# Notebook: a nanobody against a PqqD family protein

The target is a PqqD family protein from Eubacteriales.

Target sequence: MIFNKVENSYIGLLREETDGTRLFYPRAHSKPHFMNKTVYEIWDLIDNRSAQEIVNILKHKYPGVSEQRLLNDVNHTIAYLLNLEMIREVK

Starting nanobody, numbered sequentially along the chain: QVQLQESGGGLVQAGDSLRLSCAASGRTSSIFSMGWFRQAPGKEREFVAASGRVTYVVDSVKGRFTISRNNAKNTVYLQMNSLKPEDTAVYYCVAMRPLEGPSPKFLEGNAYWGQGTQVTVSS

Co-folded model of the target and the binder:
């Protein structure tokens, strides 16, 4: 499966807080949401990529983290962002 | 506090089907989505599927596994078809809270976990 960002899926800036957390307002939901540093890095890489392609990029940045752990993090983040309607599957 | 209770695991033959269920109780209004991880003996846990407003199933089991949710009952189901010995694992239900505040941990740390249900697939 390949994923891409939904255009105009949020309101406001992905403003970085002091701990690398980013604040945003999904259009599909009325409450503010946060991305921690890792979720934001995965979000940034969702650009016509599969979960495995994102893992292949991240493993170079995080050599001390197992590939299976990265894949879990990527898949869980994809599931979360799909449910916020911020990303979609590309056909 | 949210409690999760898995059911439906067991011993089956390759090619068989099983349906797992997980019911949430307690402060269920805090649940954003529900899903499944699994852990095979000697392996790391792996994400399997999640269901909220939409469903997501990992590529390795897509076409064999289907996830569904009954929001009124706060229950998630995992339909597992064409089971293989490689699917042998403890299956954990998870309930995800929304990331509405600063999150100190990855998404797994922002979830409630069930105790797990064993699925064993013999050849």
């Amino acid at each position: 499966m390949i994923f891409n960002k939904v255009e105009n899926s949020y309101i406001g800036l992905l403003r970085e807080e002091t701990d690398g957390t980013r604040l945003f307002y999904p259009r599909a939901h009325s409450k503010p949401h946060f991305m921690n540093k890792t979720v934001y890095e995965i979000w940034d890489l969702i650009d016509n990529r599969s979960a495995q392609e994102i893992v292949n990029i991240l493993k170079h940045k995080y050599p001390g983290v197992s590939e299976q752990r990265l894949l879990n993090d990527v898949n869980h983040t994809i599931a979360y962002l799909l449910n916020l309607e911020m990303i979609r599957e590309v056909k | 506090q949210v409690q999760l209770q898995e059911s439906g695991g067991g011993l089956v033959q390759a090619g068989d089907s099983l349906r797992l269920s997980c019911a949430a109780s307690g402060r269920t209004s805090s649940i954003f989505s529900m899903g499944w991880f699994r852990q095979a003996p000697g392996k790391e846990r792996e994400f399997v599927a999640a269901s909220g407003r939409v469903t997501y199933v990992v590529d390795s089991v897509k076409g064999r596994f289907t996830i569904s949710r009954n929001n009124a009952k706060n229950t998630v189901y995992l339909q597992m078809n064409s089971l293989k010995p490689e699917d042998t694992a403890v299956y954990y239900c998870v309930a995800m809270r929304p990331l509405e505040g600063p999150s100190p941990k990855f998404l797994e740390g922002n979830a409630y976990w069930g105790q797990g249900t064993q699925v064993t697939v013999s050849s």

The structures and binding effects described here all come from computation; none has been measured in a laboratory.

## CDR2 and the CDR3 tip: positions 56, 102 and 54

Flag on p.Tyr56Asn, a change in CDR2: large affinity loss predicted. In the starting design, Tyr56 lies against the target's Met1, Phe3, Asn75, Ile78, Ala79 and Leu82, and hydrogen-bonds to Asn75. With Asn56 the model finds no placement it can trust, so no new contacts can be read. Asn is smaller and more polar, and probably cannot fill this largely greasy site. The starting design remains the running best.

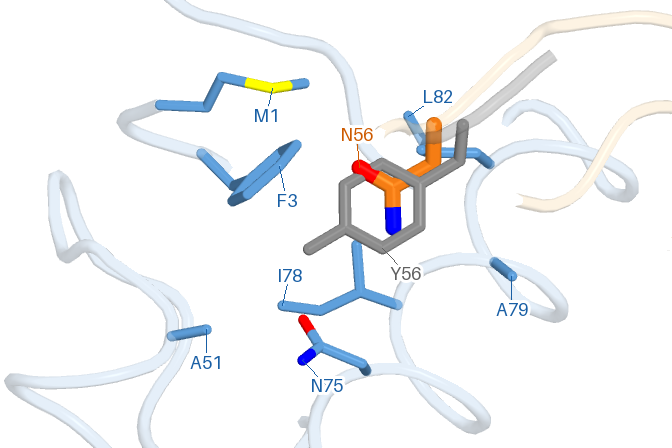
Close-up of p.Tyr56Asn, with the old side chain gray, the new one orange and target residues Met1, Phe3, Ala51, Asn75, Ile78, Ala79 and Leu82 blue. Only one of the repeated predictions is pictured each time, with dashes for its possible hydrogen bonds; the text goes by what most predictions agree on, which may be fewer bonds.

Note re p.Pro102Asp, in CDR3: predicted to leave affinity for the target about as it was. Pro102 rests on the target's Phe34, while Asp102 makes no lasting contact with the target. Losing that small patch costs little in the model, which suggests that the proline's contact with Phe34 contributes little by itself. The running best does not change.

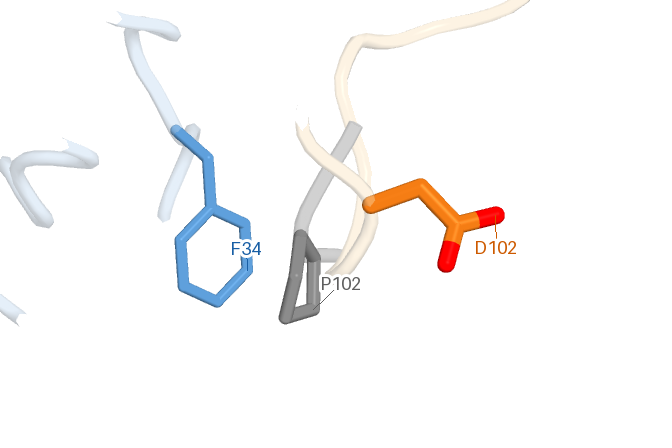
Close-up of p.Pro102Asp beside target residue Phe34.

So, the p.Pro102Leu variant versus the running best: the variant is predicted to bind much weaker. Leu102 only grazes the target's Phe34. Nearby, binder residues Glu100, Pro104 and Phe106 gain packing on target Lys31, Phe34 and Val39. Against that, Phe37 loses its packing on Asn72, Gly52 its backbone hydrogen bond to Asn83, and Leu99 its backbone pairing with Phe34. These losses may contribute, but since Asp is tolerated here, the contacts do not fully explain so large a drop. The starting design stays in place.

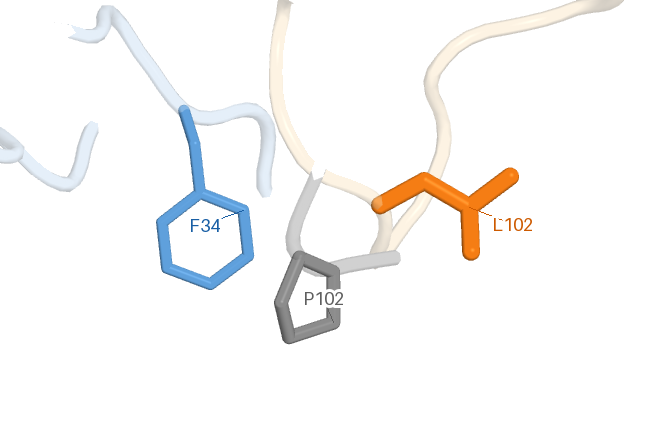
Close-up of p.Pro102Leu beside target residue Phe34, with the old binder laid onto the new pose.

If I had to sum up p.Val54Thr, in CDR2, in a word, it'd be "better", as a prediction. Val54 packs on the target's Leu82 and Asn83, and its backbone hydrogen-bonds to Asn83. Thr54 keeps that backbone bond but loses the packing. Elsewhere, binder Glu100 gives up a salt bridge with target Lys31, and binder Glu108 no longer sits close to the like-charged target Asp73. Thr is similar in size to Val but more polar, which may suit a place beside Asn83, though the contacts alone do not account for the gain. This variant becomes the running best, and Thr54 is carried forward.

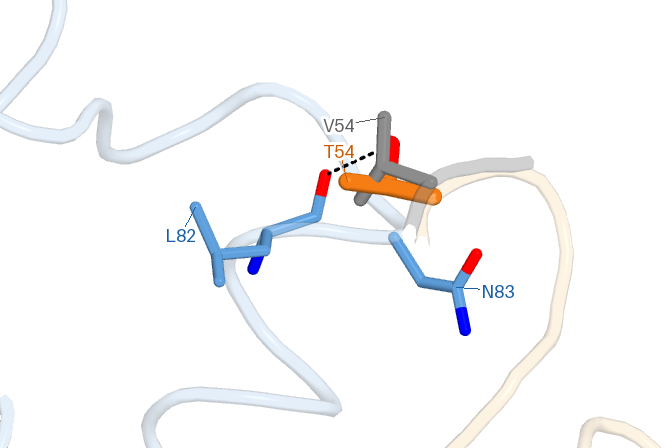
Close-up of p.Val54Thr beside target residues Leu82 and Asn83.

## CDR3 around positions 99 and 111

Under p.Leu99Arg, in CDR3, binding to the target is predicted to be worse. In the running best, Leu99 packs on the target's Tyr80, and its backbone hydrogen-bonds to Tyr80 and pairs with the backbone of Phe34. Arg99 keeps only a slight brush with Phe34. A long, charged side chain is probably a poor match for these two aromatic neighbors. Leu99 stays.

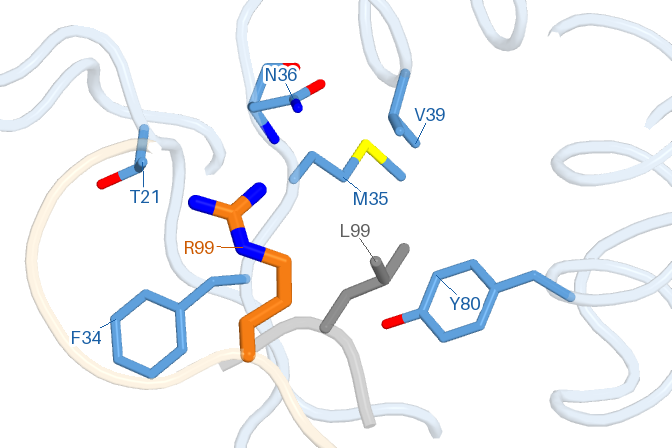
Close-up of p.Leu99Arg with target residues Thr21, Phe34, Met35, Asn36, Val39 and Tyr80.

Put simply, p.Ala111Ser is predicted to make this binder stick to the target much as before. Ala111, late in CDR3, has no lasting contact with the target, and Ser111 just reaches His76. Binder Met96 picks up packing on target Tyr80, while binder Pro104 loses a backbone hydrogen bond to target Asn36. So small a change at the edge of the contact would be expected to matter little. The running best is unchanged.

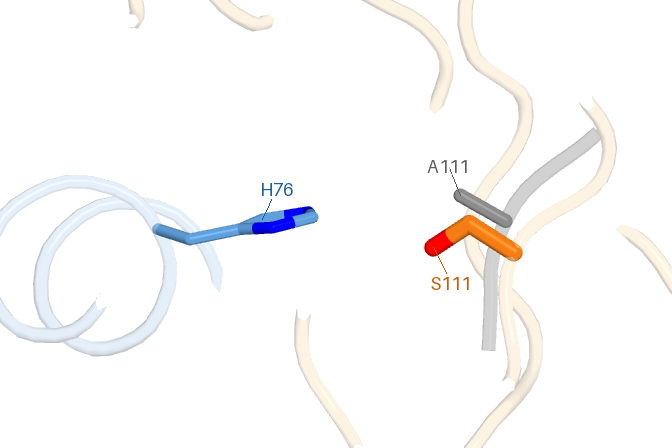
Close-up of p.Ala111Ser beside target residue His76.

Flag on p.Leu99Gly: large affinity loss predicted. Leu99's packing on target Tyr80 disappears, as do its backbone bonds to Phe34 and Tyr80; Gly99 has one backbone hydrogen bond, to target His33. Three contacts made by other binder residues also go: Phe37 on Asn72, Glu44 on Gln68, and the backbone bond from Pro104 to Asn36. With no side chain, Gly presumably leaves the greasy contact with Tyr80 empty. The running best keeps Leu99.

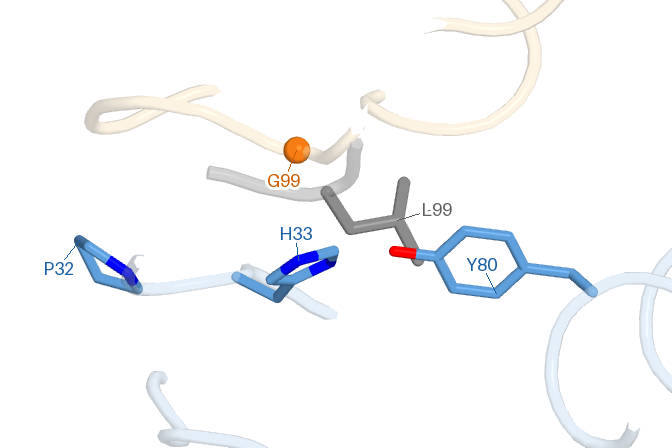
Close-up of p.Leu99Gly with target residues Pro32, His33 and Tyr80, with the old binder laid onto the new pose.

Note re p.Leu99Val: predicted to weaken affinity for the target. Val99 keeps every contact Leu99 makes with the target's Phe34 and Tyr80, and adds packing on Phe34. Binder Pro102 and Leu107 also gain packing, on Phe34 and Tyr80. The contact list therefore does not explain the loss; Val's smaller size may fill the space less well. Leu99 remains.

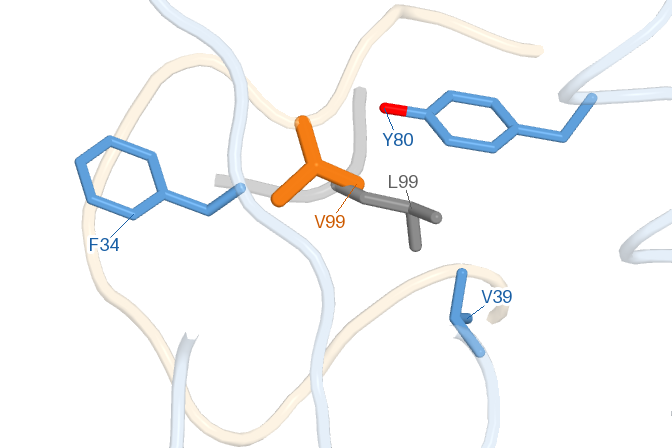
Close-up of p.Leu99Val with target residues Phe34, Val39 and Tyr80.

## CDR1, CDR3 and CDR2: positions 32, 106 and 56

So, the p.Phe32Lys variant versus the running best: the variant is predicted to bind weaker. Phe32, in CDR1, packs on the target's Tyr80, Asn83 and Leu84; Lys32 has only a light touch on Asn83. Binder Leu107 gains packing on target Asp73, but backbone hydrogen bonds are lost from Thr54 to Asn83, Leu99 to Tyr80 and Pro104 to Asn36. Replacing an aromatic ring with a charged chain likely gives up the packing on Tyr80 and Leu84. Phe32 stays.

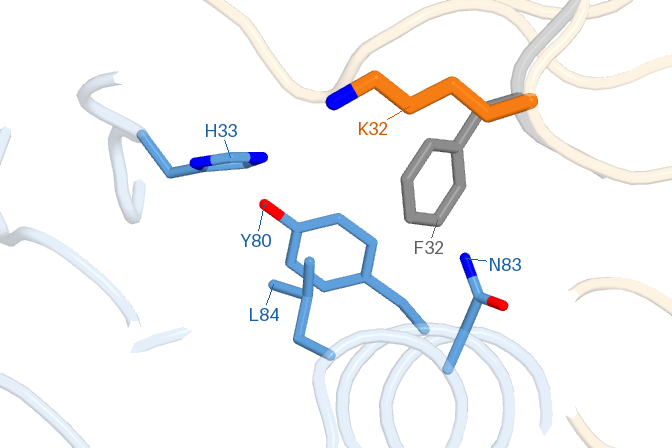
Close-up of p.Phe32Lys with target residues His33, Tyr80, Asn83 and Leu84.

If I had to sum up p.Phe106Met, in CDR3, in a word, it'd be "worse", by prediction. In the running best, Phe106 packs against the target's Asp73. Met106 leaves it and only skims Asn36. Binder Glu100 regains its salt bridge with target Lys31, and binder Leu107 packs on Tyr80, yet neither appears to compensate. Met is greasy but not aromatic, so the broad ring may be what matters here. The running best holds.

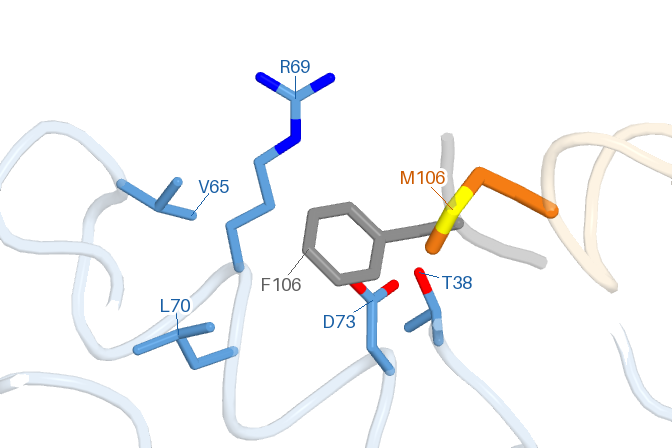
Close-up of p.Phe106Met with target residues Thr38, Val65, Arg69, Leu70 and Asp73.

Under p.Tyr56Gly, binding to the target is predicted to be far worse. Tyr56 still has its full set of neighbors in the running best: the target's Met1, Phe3, Asn75, Ile78, Ala79 and Leu82, plus the hydrogen bond to Asn75. For Gly56 the computed complex is too uncertain to read. Without a side chain, nothing can replace the ring in this site. Tyr56 is retained.

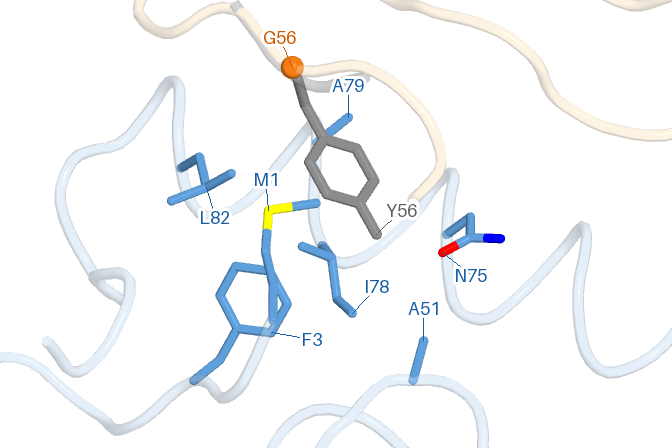
Close-up of p.Tyr56Gly with target residues Met1, Phe3, Ala51, Asn75, Ile78, Ala79 and Leu82, with the variant laid onto the earlier design's pose.

Put simply, p.Tyr56Phe is predicted to make this binder stick to the target less tightly. Phe56 keeps all six packing contacts but loses the hydrogen bond to target Asn75, as expected when the hydroxyl is removed. Binder Leu107 gains packing on Tyr80, while Phe37 and Arg45 lose contacts with Asn72, and Glu44 with Gln68. The missing polar bond is a likely part of the cost. Tyr56 stays.

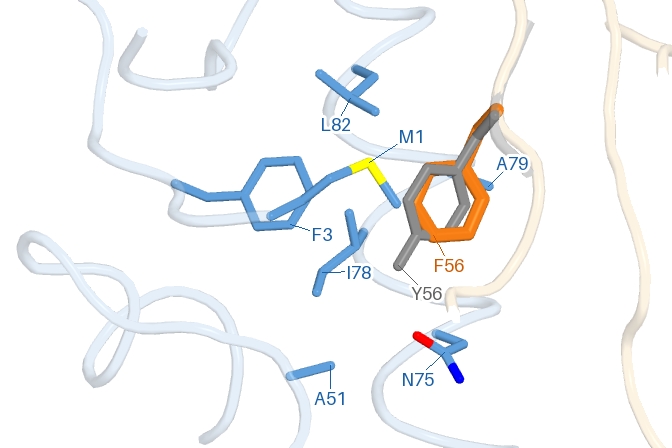
Close-up of p.Tyr56Phe with target residues Met1, Phe3, Ala51, Asn75, Ile78, Ala79 and Leu82.

## CDR3, CDR1 and CDR2: positions 98, 33, 52 and 56

Flag on p.Pro98Leu, in CDR3: large affinity loss predicted. Pro98 hardly meets the target's Tyr80, whereas Leu98 packs on His33, and binder Pro102 gains Phe34. Binder Glu44 loses its packing on Gln68, and Arg45 its backbone hydrogen bond to Asn72. With contacts both gained and lost, the size of the drop is not explained. The running best keeps Pro98.

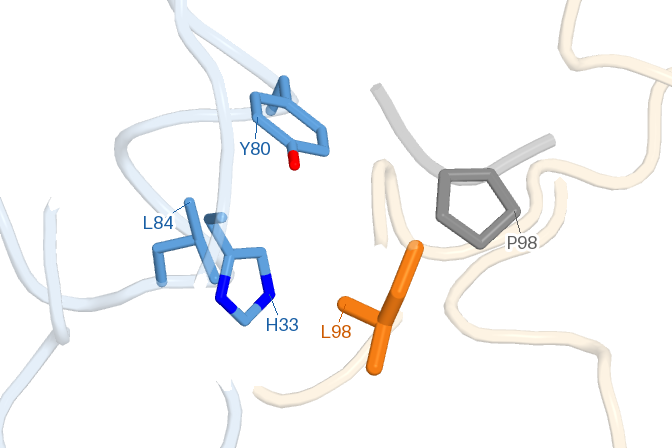
Close-up of p.Pro98Leu with target residues His33, Tyr80 and Leu84.

Note re p.Ser33Glu, in CDR1: predicted to weaken affinity for the target greatly. Ser33 makes only slight contact with the target's Asn83. Once Glu is there, the model cannot place the binder dependably, and its contacts are unknown. Glu is larger and negatively charged, and this tight spot may have no room for it. Ser33 stays.

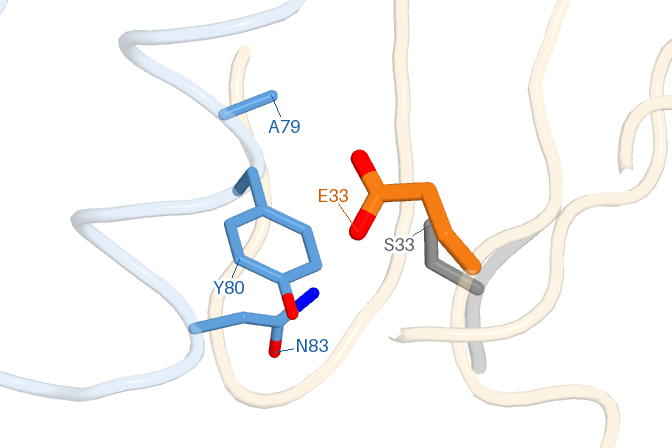
Close-up of p.Ser33Glu with target residues Ala79, Tyr80 and Asn83, with the variant laid onto the earlier design's pose.

So, the p.Gly52Gln variant versus the running best: the variant is predicted to bind weaker. Gly52, in CDR2, just meets the target's Asn83; Gln52 packs on it and hydrogen-bonds to it. Yet Thr54 loses its own backbone bond to Asn83, and the backbone bonds from Leu99 to Tyr80 and Pro104 to Asn36 go too. The bulkier side chain may gain its contact at its neighbors' expense. Gly52 is kept.

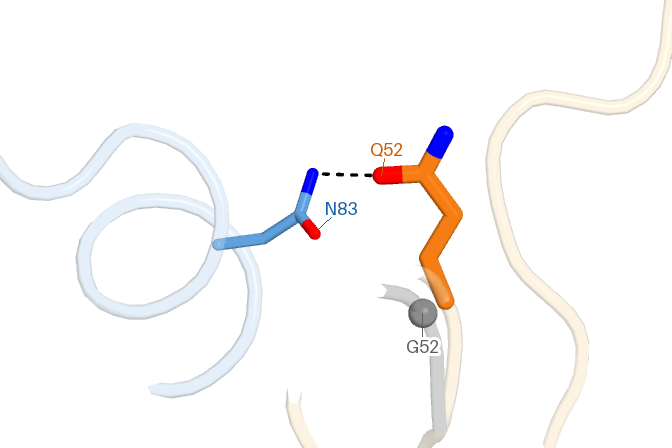
Close-up of p.Gly52Gln beside target residue Asn83.

If I had to sum up p.Tyr56Ser in a word, it'd be "worse", and by a wide predicted margin. The change removes the ring that packs on target residues Met1, Phe3, Asn75, Ile78, Ala79 and Leu82. No dependable arrangement emerges with Ser56. Ser has a hydroxyl but no aromatic bulk, so polarity alone does not seem to be enough. The running best still has Tyr56.

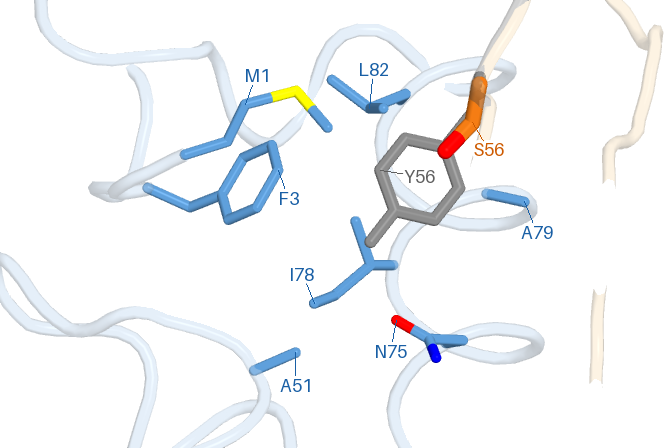
Close-up of p.Tyr56Ser with target residues Met1, Phe3, Ala51, Asn75, Ile78, Ala79 and Leu82, with the variant laid onto the earlier design's pose.

## The CDR3 tip: positions 101 and 103

Under p.Gly101Pro, in CDR3, binding to the target is predicted to be better. Gly101 scarcely meets the target's Phe34; Pro101 packs on both Phe34 and Thr21. Binder Met96 trades His76 for Tyr80, and Lys105 gains Tyr62. Leu99 gains packing on Phe34 but loses its backbone bonds to Phe34 and Tyr80. The added nonpolar surface against Phe34 plausibly helps. This variant becomes the running best, now carrying Thr54 and Pro101.

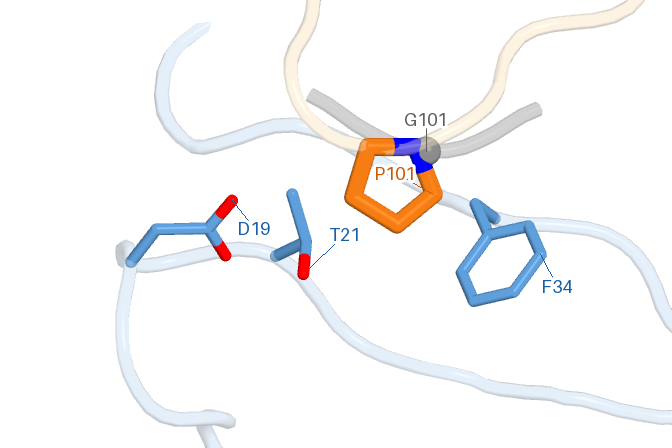
Close-up of p.Gly101Pro with target residues Asp19, Thr21 and Phe34.

Put simply, p.Ser103Arg, also in CDR3, is predicted to make this binder stick to the target far less tightly. Ser103 only touches target Asn36 in passing. Arg103 forms a salt bridge with Asp19, hydrogen-bonds to Thr21 and packs on Thr21 and Phe34. Leu99 and Lys105 also gain backbone bonds, to Phe34 and Asn36. In exchange, Thr54 loses its side-chain bond to the backbone of Leu82, Asp59 its packing on Met1, and Met96 its packing on Tyr80. The contacts do not explain a drop this large. Ser103 stays.

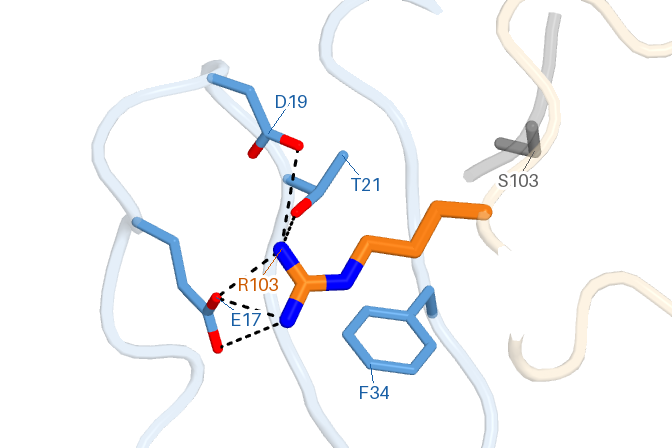
Close-up of p.Ser103Arg with target residues Glu17, Asp19, Thr21 and Phe34, with the old binder laid onto the new pose.

## The overall best and what this target wants

The overall best is p.Val54Thr/p.Gly101Pro, predicted to bind far better than the starting design.

Final nanobody: QVQLQESGGGLVQAGDSLRLSCAASGRTSSIFSMGWFRQAPGKEREFVAASGRTTYVVDSVKGRFTISRNNAKNTVYLQMNSLKPEDTAVYYCVAMRPLEPPSPKFLEGNAYWGQGTQVTVSS

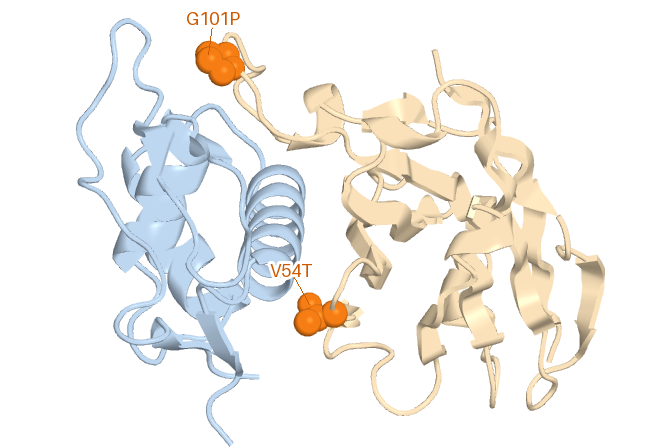
The whole final complex, with the target pale blue, the binder pale orange and the side chains that differ from the start shown as orange spheres.

The predictions favor an aromatic side chain with a hydroxyl at binder position 56, set among the target's Met1, Phe3, Asn75, Ile78, Ala79 and Leu82. Phe keeps the packing but falls short of Tyr, and Asn, Gly and Ser fare far worse. Position 32 favors aromatic Phe over Lys against Tyr80, Asn83 and Leu84, and position 106 favors Phe over Met.

At position 99, the predictions favor Leu, a medium-sized greasy side chain between Phe34 and Tyr80. Val, Arg and Gly are all worse, Gly most of all. Position 101 favors Pro against Thr21 and Phe34. Position 54 favors Thr, whose side chain in the final model hydrogen-bonds to the backbone of Leu82 and Asn83.

The predictions advise against Glu at position 33, Gln at 52, Leu at 98 or 102, and Arg at 103, even where the new side chain makes contacts of its own. Why Leu98, Leu102 and Arg103 cost so much remains unclear. Asp at 102 and Ser at 111 look tolerated, so those positions seem to offer some freedom, though not for every residue. The broader lesson is that a new contact counts for little if the rest of the interface shifts to make it.